Client: What surface does this antibody Fv cover on its target, a BrnT family toxin?

Consultant: Mostly a face of beta strands, where lysines and an arginine lie beside nonpolar and aromatic side chains, along with parts of the flanking helices. All structures and outcomes here are computed, not measured in a laboratory.

Client: The target sequence is: MRIGDFEWDDGNVLHLALGHGIEPDEAEEVLAIAPLVRKTKKGHYAAFGRTQAGRLLVIVFEKRASERVRVITGWDMSGTERRYYQSARRGAGP

The starting Fv is: VH: QVQLQQWGAGLLKPSETLSLTCAVYGGSFSGYYWSWIRQPPGKGLEWIGEISHRGSTDYNPSLKSRVTMSVDTSKNQFSLKVSSVTAADTAVYFCARLHETPPWKPVWGKGTTVTVSS VL: QSVLTQPPSASGTPGQRVSISCSGSSSTIGSNDVWWYQQLPGTAPKLLIFFDIIRPSGVPDRFSGSKSGTSASLAISGLRSEDEADYYCAAWDDSTDSAVFGTGTKVTVL

Predicted starting complex, target first:
Amino acid sequence: MRIGDFEWDDGNVLHLALGHGIEPDEAEEVLAIAPLVRKTKKGHYAAFGRTQAGRLLVIVFEKRASERVRVITGWDMSGTERRYYQSARRGAGP
Amino acid sequence: QVQLQQWGAGLLKPSETLSLTCAVYGGSFSGYYWSWIRQPPGKGLEWIGEISHRGSTDYNPSLKSRVTMSVDTSKNQFSLKVSSVTAADTAVYFCARLHETPPWKPVWGKGTTVTVSS
Amino acid sequence: QSVLTQPPSASGTPGQRVSISCSGSSSTIGSNDVWWYQQLPGTAPKLLIFFDIIRPSGVPDRFSGSKSGTSASLAISGLRSEDEADYYCAAWDDSTDSAVFGTGTKVTVL
Repeated sequence: MRIGDFEWDDGNVLHLALGHGIEPDEAEEVLAIAPLVRKTKKGHYAAFGRTQAGRLLVIVFEKRASERVRVITGWDMSGTERRYYQSARRGAGP
Repeated sequence: QVQLQQWGAGLLKPSETLSLTCAVYGGSFSGYYWSWIRQPPGKGLEWIGEISHRGSTDYNPSLKSRVTMSVDTSKNQFSLKVSSVTAADTAVYFCARLHETPPWKPVWGKGTTVTVSS
Repeated sequence: QSVLTQPPSASGTPGQRVSISCSGSSSTIGSNDVWWYQQLPGTAPKLLIFFDIIRPSGVPDRFSGSKSGTSASLAISGLRSEDEADYYCAAWDDSTDSAVFGTGTKVTVL
């Protein structure tokens, strides 16, 4: 999936920061660093990935017009999500 | 711990409008989709629709002509209206947060029994 | 208009394995993740499986999900009396922009 620009406003920035302790840069890193992506519904996706610092996150986002992305929510991977993520990466190679 | 509390009239006559409300406690209302699901007696689950905190909706196509959902963000509430009810609308109605929730744990209301008299 | 078709019933004796199929289409299971719910009488459904195969915290590992093409399956190994319940698959339908629950399967423990 190719990602252009991110749509950040006070609404989603505050939701991630206050609700989940996630900064915009962390969400962007997850999407940039080889995420495992699952479709949740048309135009909506969940990305499993890591930040530059190694934090394992799930980032839920919407694809918008012109390849733009709006992050909706995110959270630290649970133990079950980490096992799923690590298993899928081993199957994907190197 | 997010909890959903739902209420509304449980006994209706044919042609009336069903109206149910669900309040969100113990968590954020913003950033999520909020759903209504119903279950007729002895039958399966039927998704009615969902609404975002900004009012964007998706509805079950078989019900879309009779269904309206709304939000009141100042009260952390969302509501369902079903117009022109018949006996086929008799069911337990649940509000829920089904999708895009950490740690992928849906939250369901306890249900409201709605009976449409014949 | 899409339907997720499940067998109306399934049964087994304690300790056995029971499998429940969920048959969909290219716009449902073929394009979107499958969720599985357990519903005990008089209660709201409880999530057992999401993203085809992942168990939420607290769900026993004797519940497992799988998917092939446009069909999915829930397996219950080591069947126990408390597993007697109704089971539903669910998926998003891209063609109608709506969610769909399966027709439901009553599991009986003999």

Consultant: Numbering runs sequentially along each chain, not by an antibody scheme. Binder residues carry VH or VL; the rest are the target's. Each variant is built on the template, meaning the best design so far.

Client: VL D94 in CDR-L3 forms a salt bridge with K39. What does VL D94N do?

Consultant: It gives a poorer predicted binder, with no reliable pose. Asparagine is similar in size but neutral, so the charge probably matters.

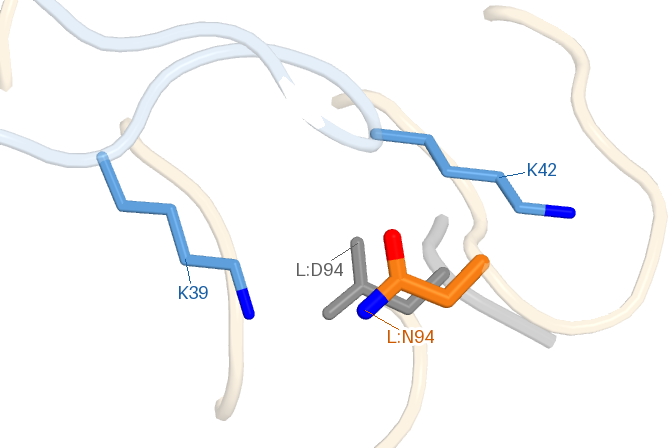
VL D94N near target K39 and K42, with the old side chain gray, the new one orange and target residues blue. Only one of the repeated predictions is pictured each time, with dashes for its possible hydrogen bonds; the text goes by what most predictions agree on, which may be fewer bonds.

Client: VL D33 in CDR-L1 has a salt bridge too, with R38. How about VL D33S?

Consultant: Predicted binding is about the same, so the template stays. Serine hydrogen-bonds to the K39 backbone, while VH E100 loses its hydrogen bonds to T40 and H44. This salt bridge seems replaceable.

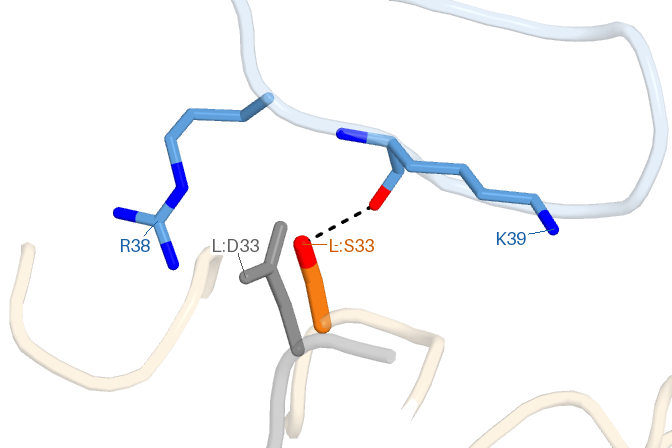
VL D33S beside target R38 and K39.

Client: In CDR-L2, VL F51 lies against R38, T40, A46 and F48, and VL I54 against Y84. What comes of VL F51V + VL I54L?

Consultant: A much poorer predicted binder that cannot be placed with confidence. Valine may be too small to replace the ring, though the leucine could also contribute.

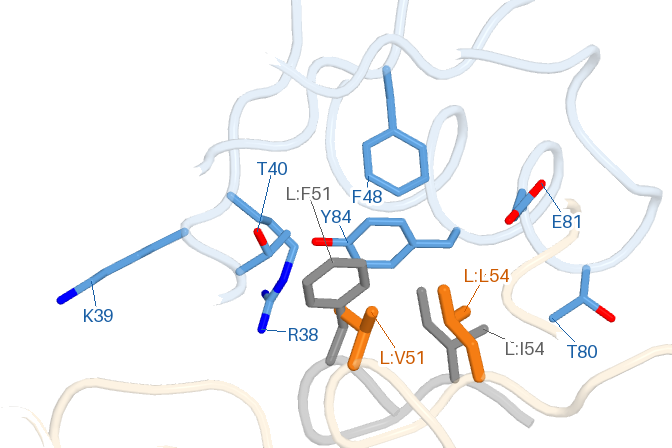
VL F51V + VL I54L with target R38, T40, F48 and Y84.

Client: VH P102Y + VL F51Y keeps a ring on that patch and replaces a CDR-H3 proline resting on W75. How does it fare?

Consultant: It is also a far poorer predicted binder, and its pose is uncertain. The hydroxyl at VL 51 might fit badly, or CDR-H3 might need proline's rigidity.

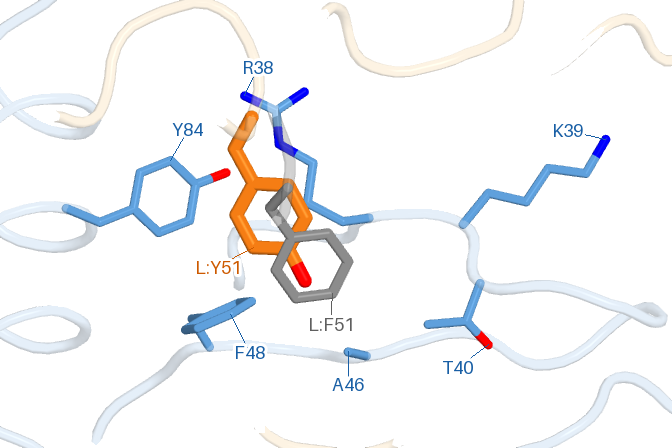
VL F51Y among target R38, T40, A46 and F48.

Client: And VH P102Y + VL W92D? Besides the proline on W75, that replaces a CDR-L3 tryptophan lying against K41.

Consultant: The variant is a poorer predicted binder. No dependable pose shows why, but offering an acid to the lysines apparently does not make up for what the pair removes.

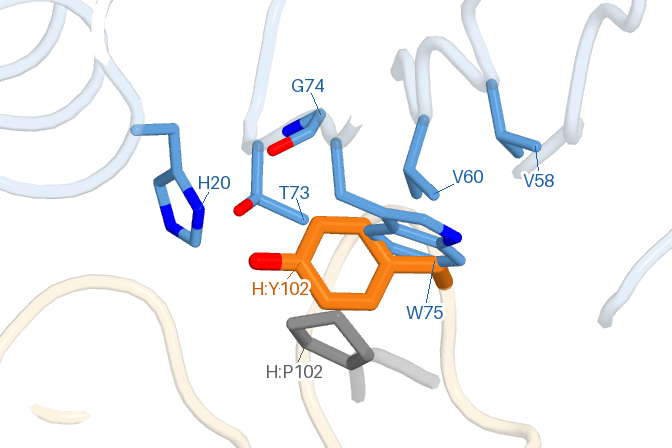
VH P102Y laid onto the earlier design's pose, near target H20, V60, T73 and W75.

Client: What if those contacts with W75 and K41 are changed through VH P102V + VL W92Y?

Consultant: That makes a much poorer predicted binder, again without a trustworthy pose. Both substitutions keep the broad chemistry, so exact shape may matter at one or both sites.

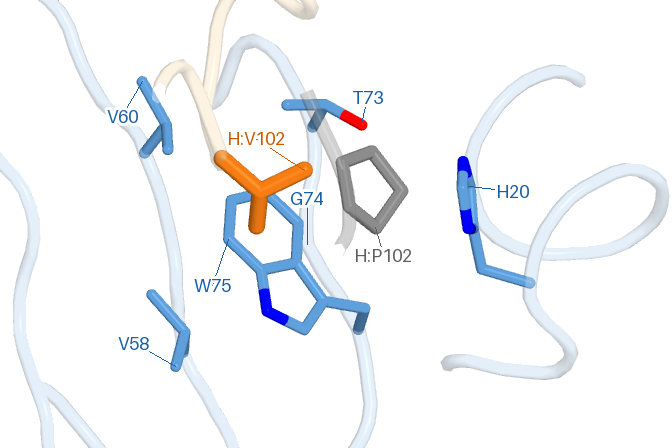
VH P102V overlaid on the earlier design's pose, with target V60, T73 and W75.

Client: VL N32 in CDR-L1 only grazes K39 and K41, while VL I54 meets Y84. What about VL N32Q + VL I54Q?

Consultant: A poorer predicted binder, with unresolved placement. Polar glutamine may suit the Y84 ring less than isoleucine does, but the two effects cannot be separated.

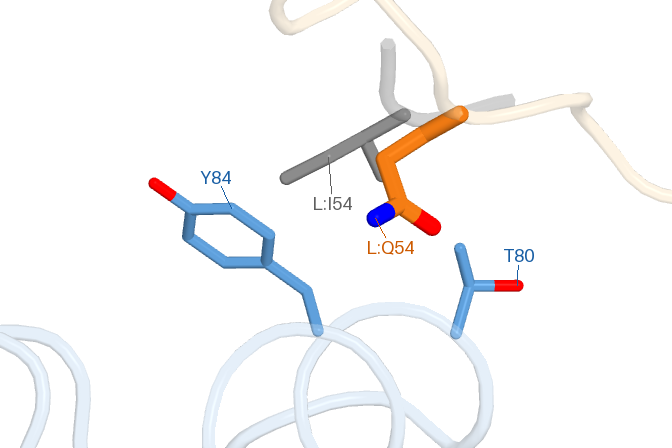
VL I54Q near target T80 and Y84.

Client: VH R54 in CDR-H2 sits close to another positive charge, R70. What happens with VH R54L?

Consultant: It yields a poorer predicted binder with no reliable pose. Removing a repulsion would normally help, so the contacts do not explain this.

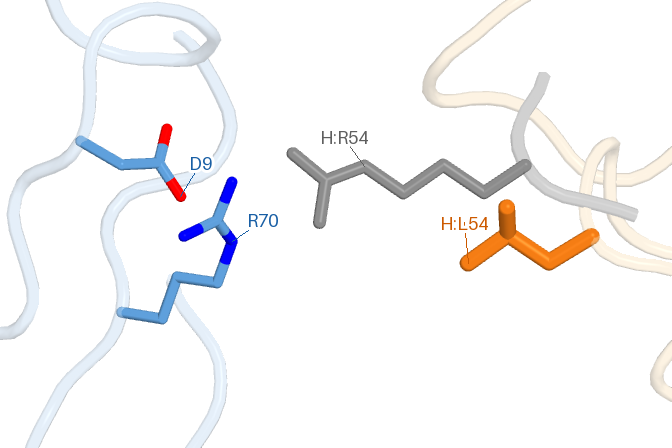
VH R54L with target D9 and R70.

Client: VL D33V returns to the aspartate paired with R38. What is the result?

Consultant: A better predicted binder, which becomes the template. Valine nestles against R38 and T40, and its backbone hydrogen-bonds to that of K39, although VL K67 now approaches the like-charged R38. Since serine brings no gain, the benefit probably comes from a nonpolar, strand-favoring side chain, beyond simply removing the acid.

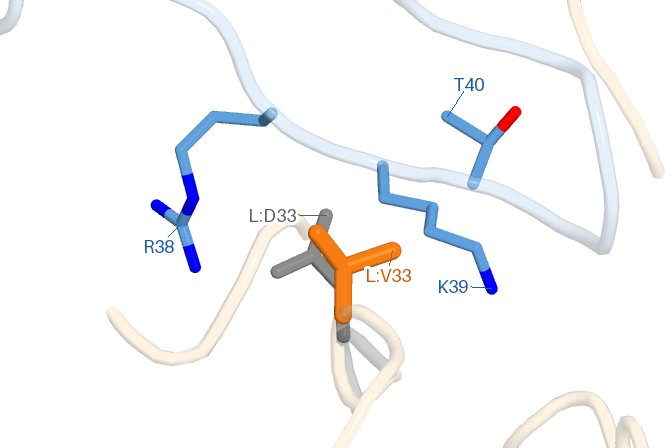
VL D33V alongside target R38, K39 and T40.

Client: VH G31 in CDR-H1 has no consistent target contact. How does VH G31I do?

Consultant: This is a better predicted binder, so the template now carries VL D33V + VH G31I. Isoleucine reaches H15, plausibly adding packing where glycine has no side chain to offer.

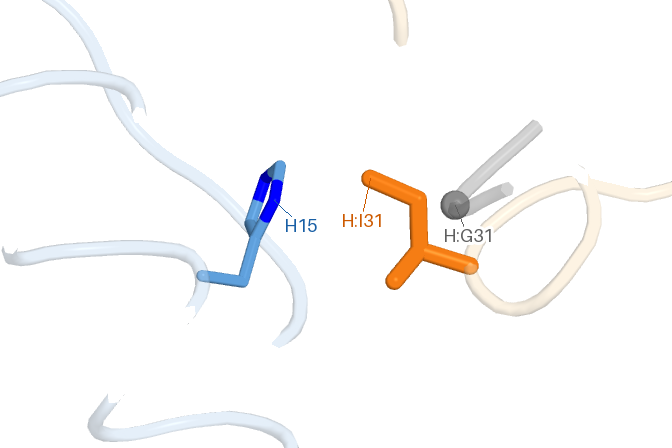
VH G31I beside target H15.

Client: And VH H99I, at a CDR-H3 histidine that just brushes K41?

Consultant: It is a poorer predicted binder. Isoleucine only skims T40, and such faint contacts leave the loss unexplained.

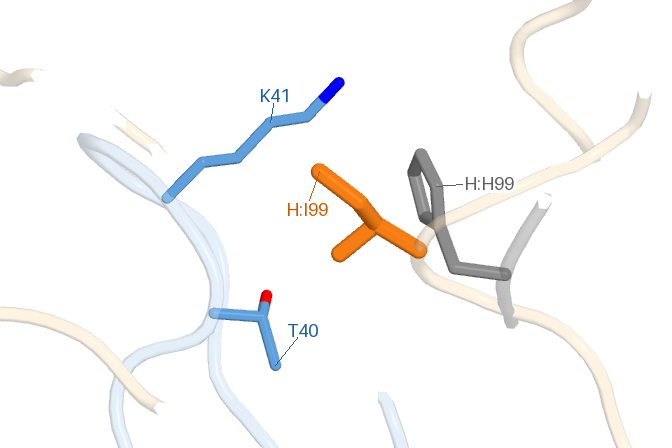
VH H99I near target T40 and K41.

Client: In this template VH P102 touches H20 and W75, and VL D94 still pairs with K39. What of VH P102I + VL D94A?

Consultant: A far poorer predicted binder results, with no credible pose. Losing the acid fits the VL D94N outcome, and losing proline may add to the cost.

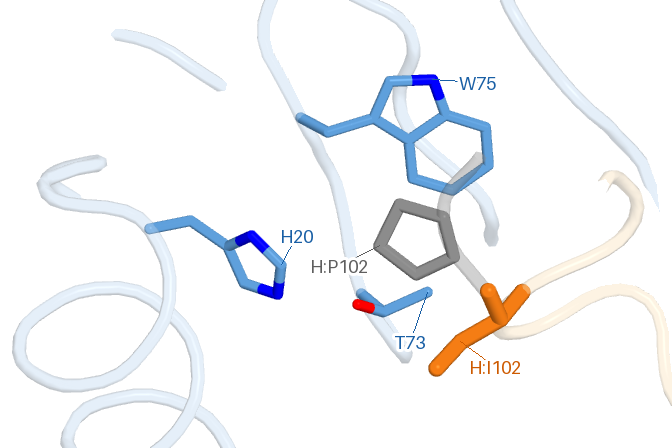
VH P102I laid onto the earlier design's pose, by target H20, T73 and W75.

Client: VL I54 now rests against both F48 and Y84. What is the effect of VL I54V?

Consultant: The variant is a poorer predicted binder. Valine loses the packing on both rings and makes only slight contact with T80. Being one carbon smaller, it probably cannot fill the space beside this aromatic pair as isoleucine does.

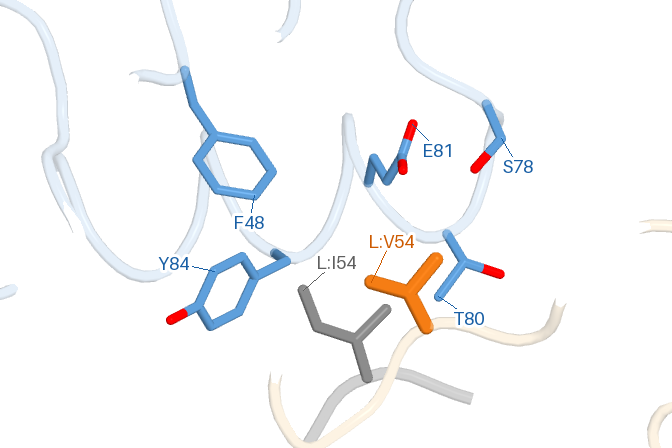
VL I54V near target F48, T80 and Y84.

Client: VH Y33 in CDR-H1 leans on H44. What does VH Y33D change?

Consultant: Predicted binding is essentially level, and the template keeps tyrosine. Aspartate forms a salt bridge with K41, perhaps an even trade for the ring's packing.

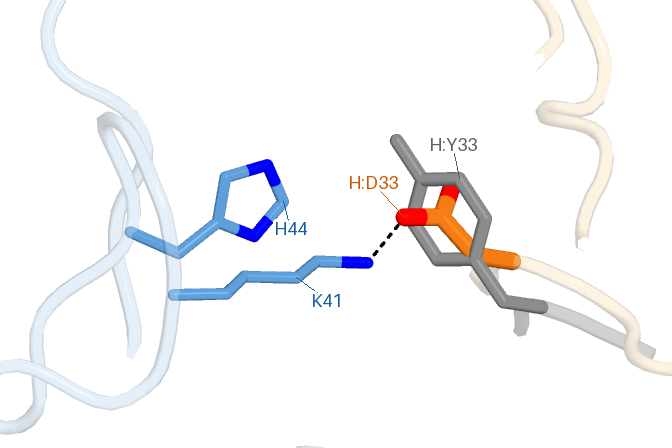
VH Y33D with target K41 and H44.

Client: In CDR-H3, VH H99 and VH E100 make only glancing contact here, with K41 and I72 respectively. How about VH H99F + VH E100Y?

Consultant: It is a comparable predicted binder and is not carried forward. Phenylalanine finds no steady partner, while tyrosine lies against K41. VL D94 gains packing and a hydrogen bond to the backbone at K42, but VH Y33 leaves H44, so gains and losses may cancel.

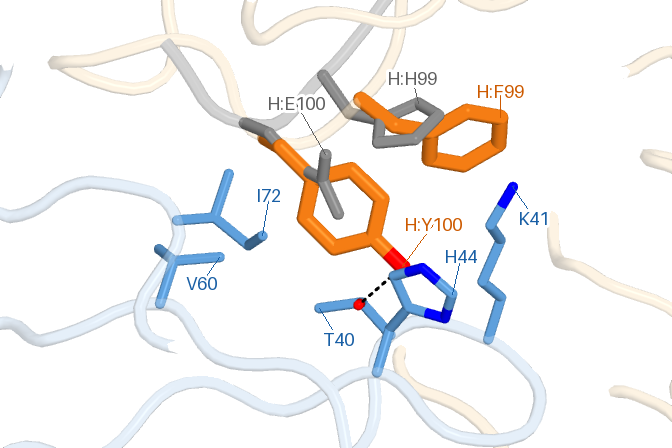
VH H99F + VH E100Y among target T40, K41, H44 and I72.

Client: VL V33 contacts R38 and T40 and pairs with the K39 backbone. What does the reversion VL V33D show?

Consultant: It is a much poorer predicted binder. Aspartate hardly reaches R38 and K39, and the original salt bridge does not return. Valine likely helps seat CDR-L1 against this strand.

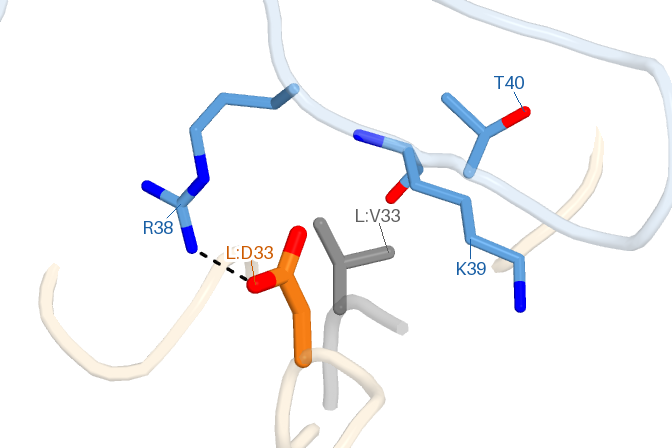
VL V33D beside target R38, K39 and T40.

Client: VH W104 in CDR-H3 sits on V60 and W75, and VL D97 in CDR-L3 lightly touches K42. What follows from VH W104M + VL D97W?

Consultant: A poorer predicted binder. Methionine contacts H20 instead, and VL F51 loses R38. K42 gains packing from VL W97 and VL W92, plus salt bridges with VH E50 and VH D58. Those additions may not compensate for losing the large ring on V60 and W75, though neither substitution is seen alone.

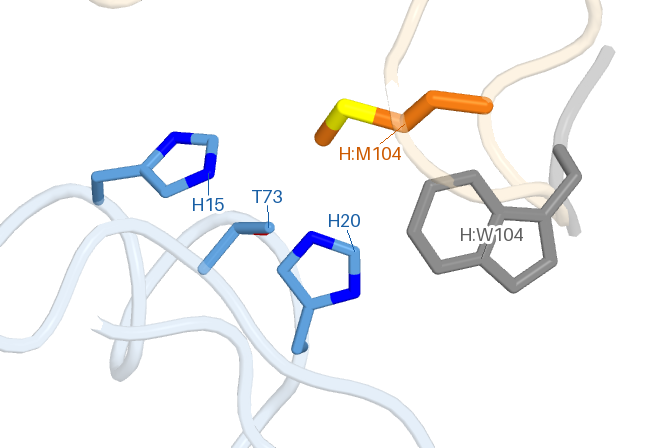
VH W104M, with the old binder laid onto the new pose, near target H15, H20 and T73.

Client: VH E100 grazes I72, and VL N32 now hydrogen-bonds to K39. How does VH E100Y + VL N32V compare?

Consultant: It is a better predicted binder and becomes the template. Tyrosine rests on K41, and valine on K39 and T40. VL S31 picks up a hydrogen bond to K39, while VL D94 packs against K42 and hydrogen-bonds to its backbone. Covering the lysines' hydrocarbon stems probably helps, but the credit belongs to the pair.

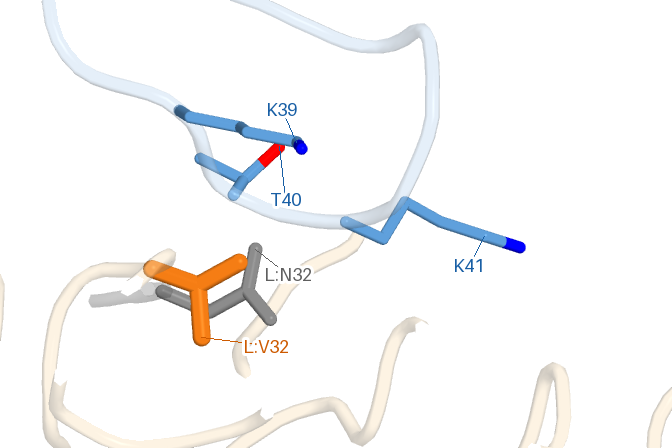
VL N32V with target K39, T40 and K41.

Client: Which design is best overall?

Consultant: That one, a far better predicted binder than the start, with a confidently modelled interface. It carries VH G31I + VH E100Y + VL N32V + VL D33V.

Its sequence is: VH: QVQLQQWGAGLLKPSETLSLTCAVYGGSFSIYYWSWIRQPPGKGLEWIGEISHRGSTDYNPSLKSRVTMSVDTSKNQFSLKVSSVTAADTAVYFCARLHYTPPWKPVWGKGTTVTVSS VL: QSVLTQPPSASGTPGQRVSISCSGSSSTIGSVVVWWYQQLPGTAPKLLIFFDIIRPSGVPDRFSGSKSGTSASLAISGLRSEDEADYYCAAWDDSTDSAVFGTGTKVTVL

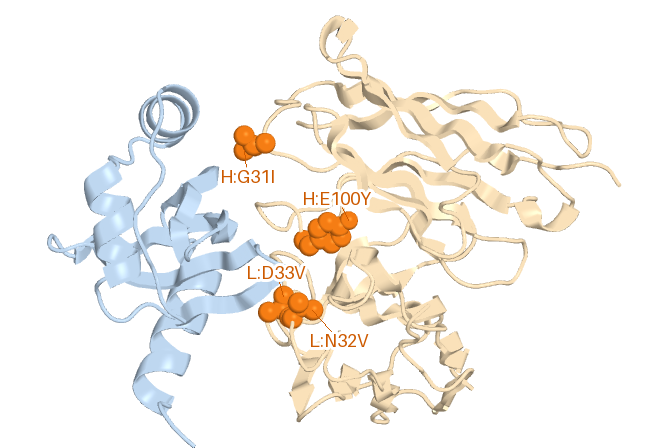
The final complex, with the target pale blue, the binder pale orange and side chains differing from the start as orange spheres.

Client: So what does this target want from a binder?

Consultant: The predictions favor nonpolar packing along the strand from R38 to K41: valine at VL 33 and, as a pair, valine at VL 32 with tyrosine at VH 100. They also favor an acid at VL 94 for K39, and isoleucine at VH 31, which ends up against I72.

The modelled interface further rests on VH P102 and VH W104 around V60 and W75, the VL F51 ring over A46 and F48, VL W92 against K41, and VL I54 on Y84. The predictions discourage shortening VL I54 or replacing those rings, although the rings are only changed in paired substitutions. They also caution against designing by charge alone: aspartate at VL 33 trails valine despite its basic neighbors, and VH R54 outperforms leucine despite the nearby R70.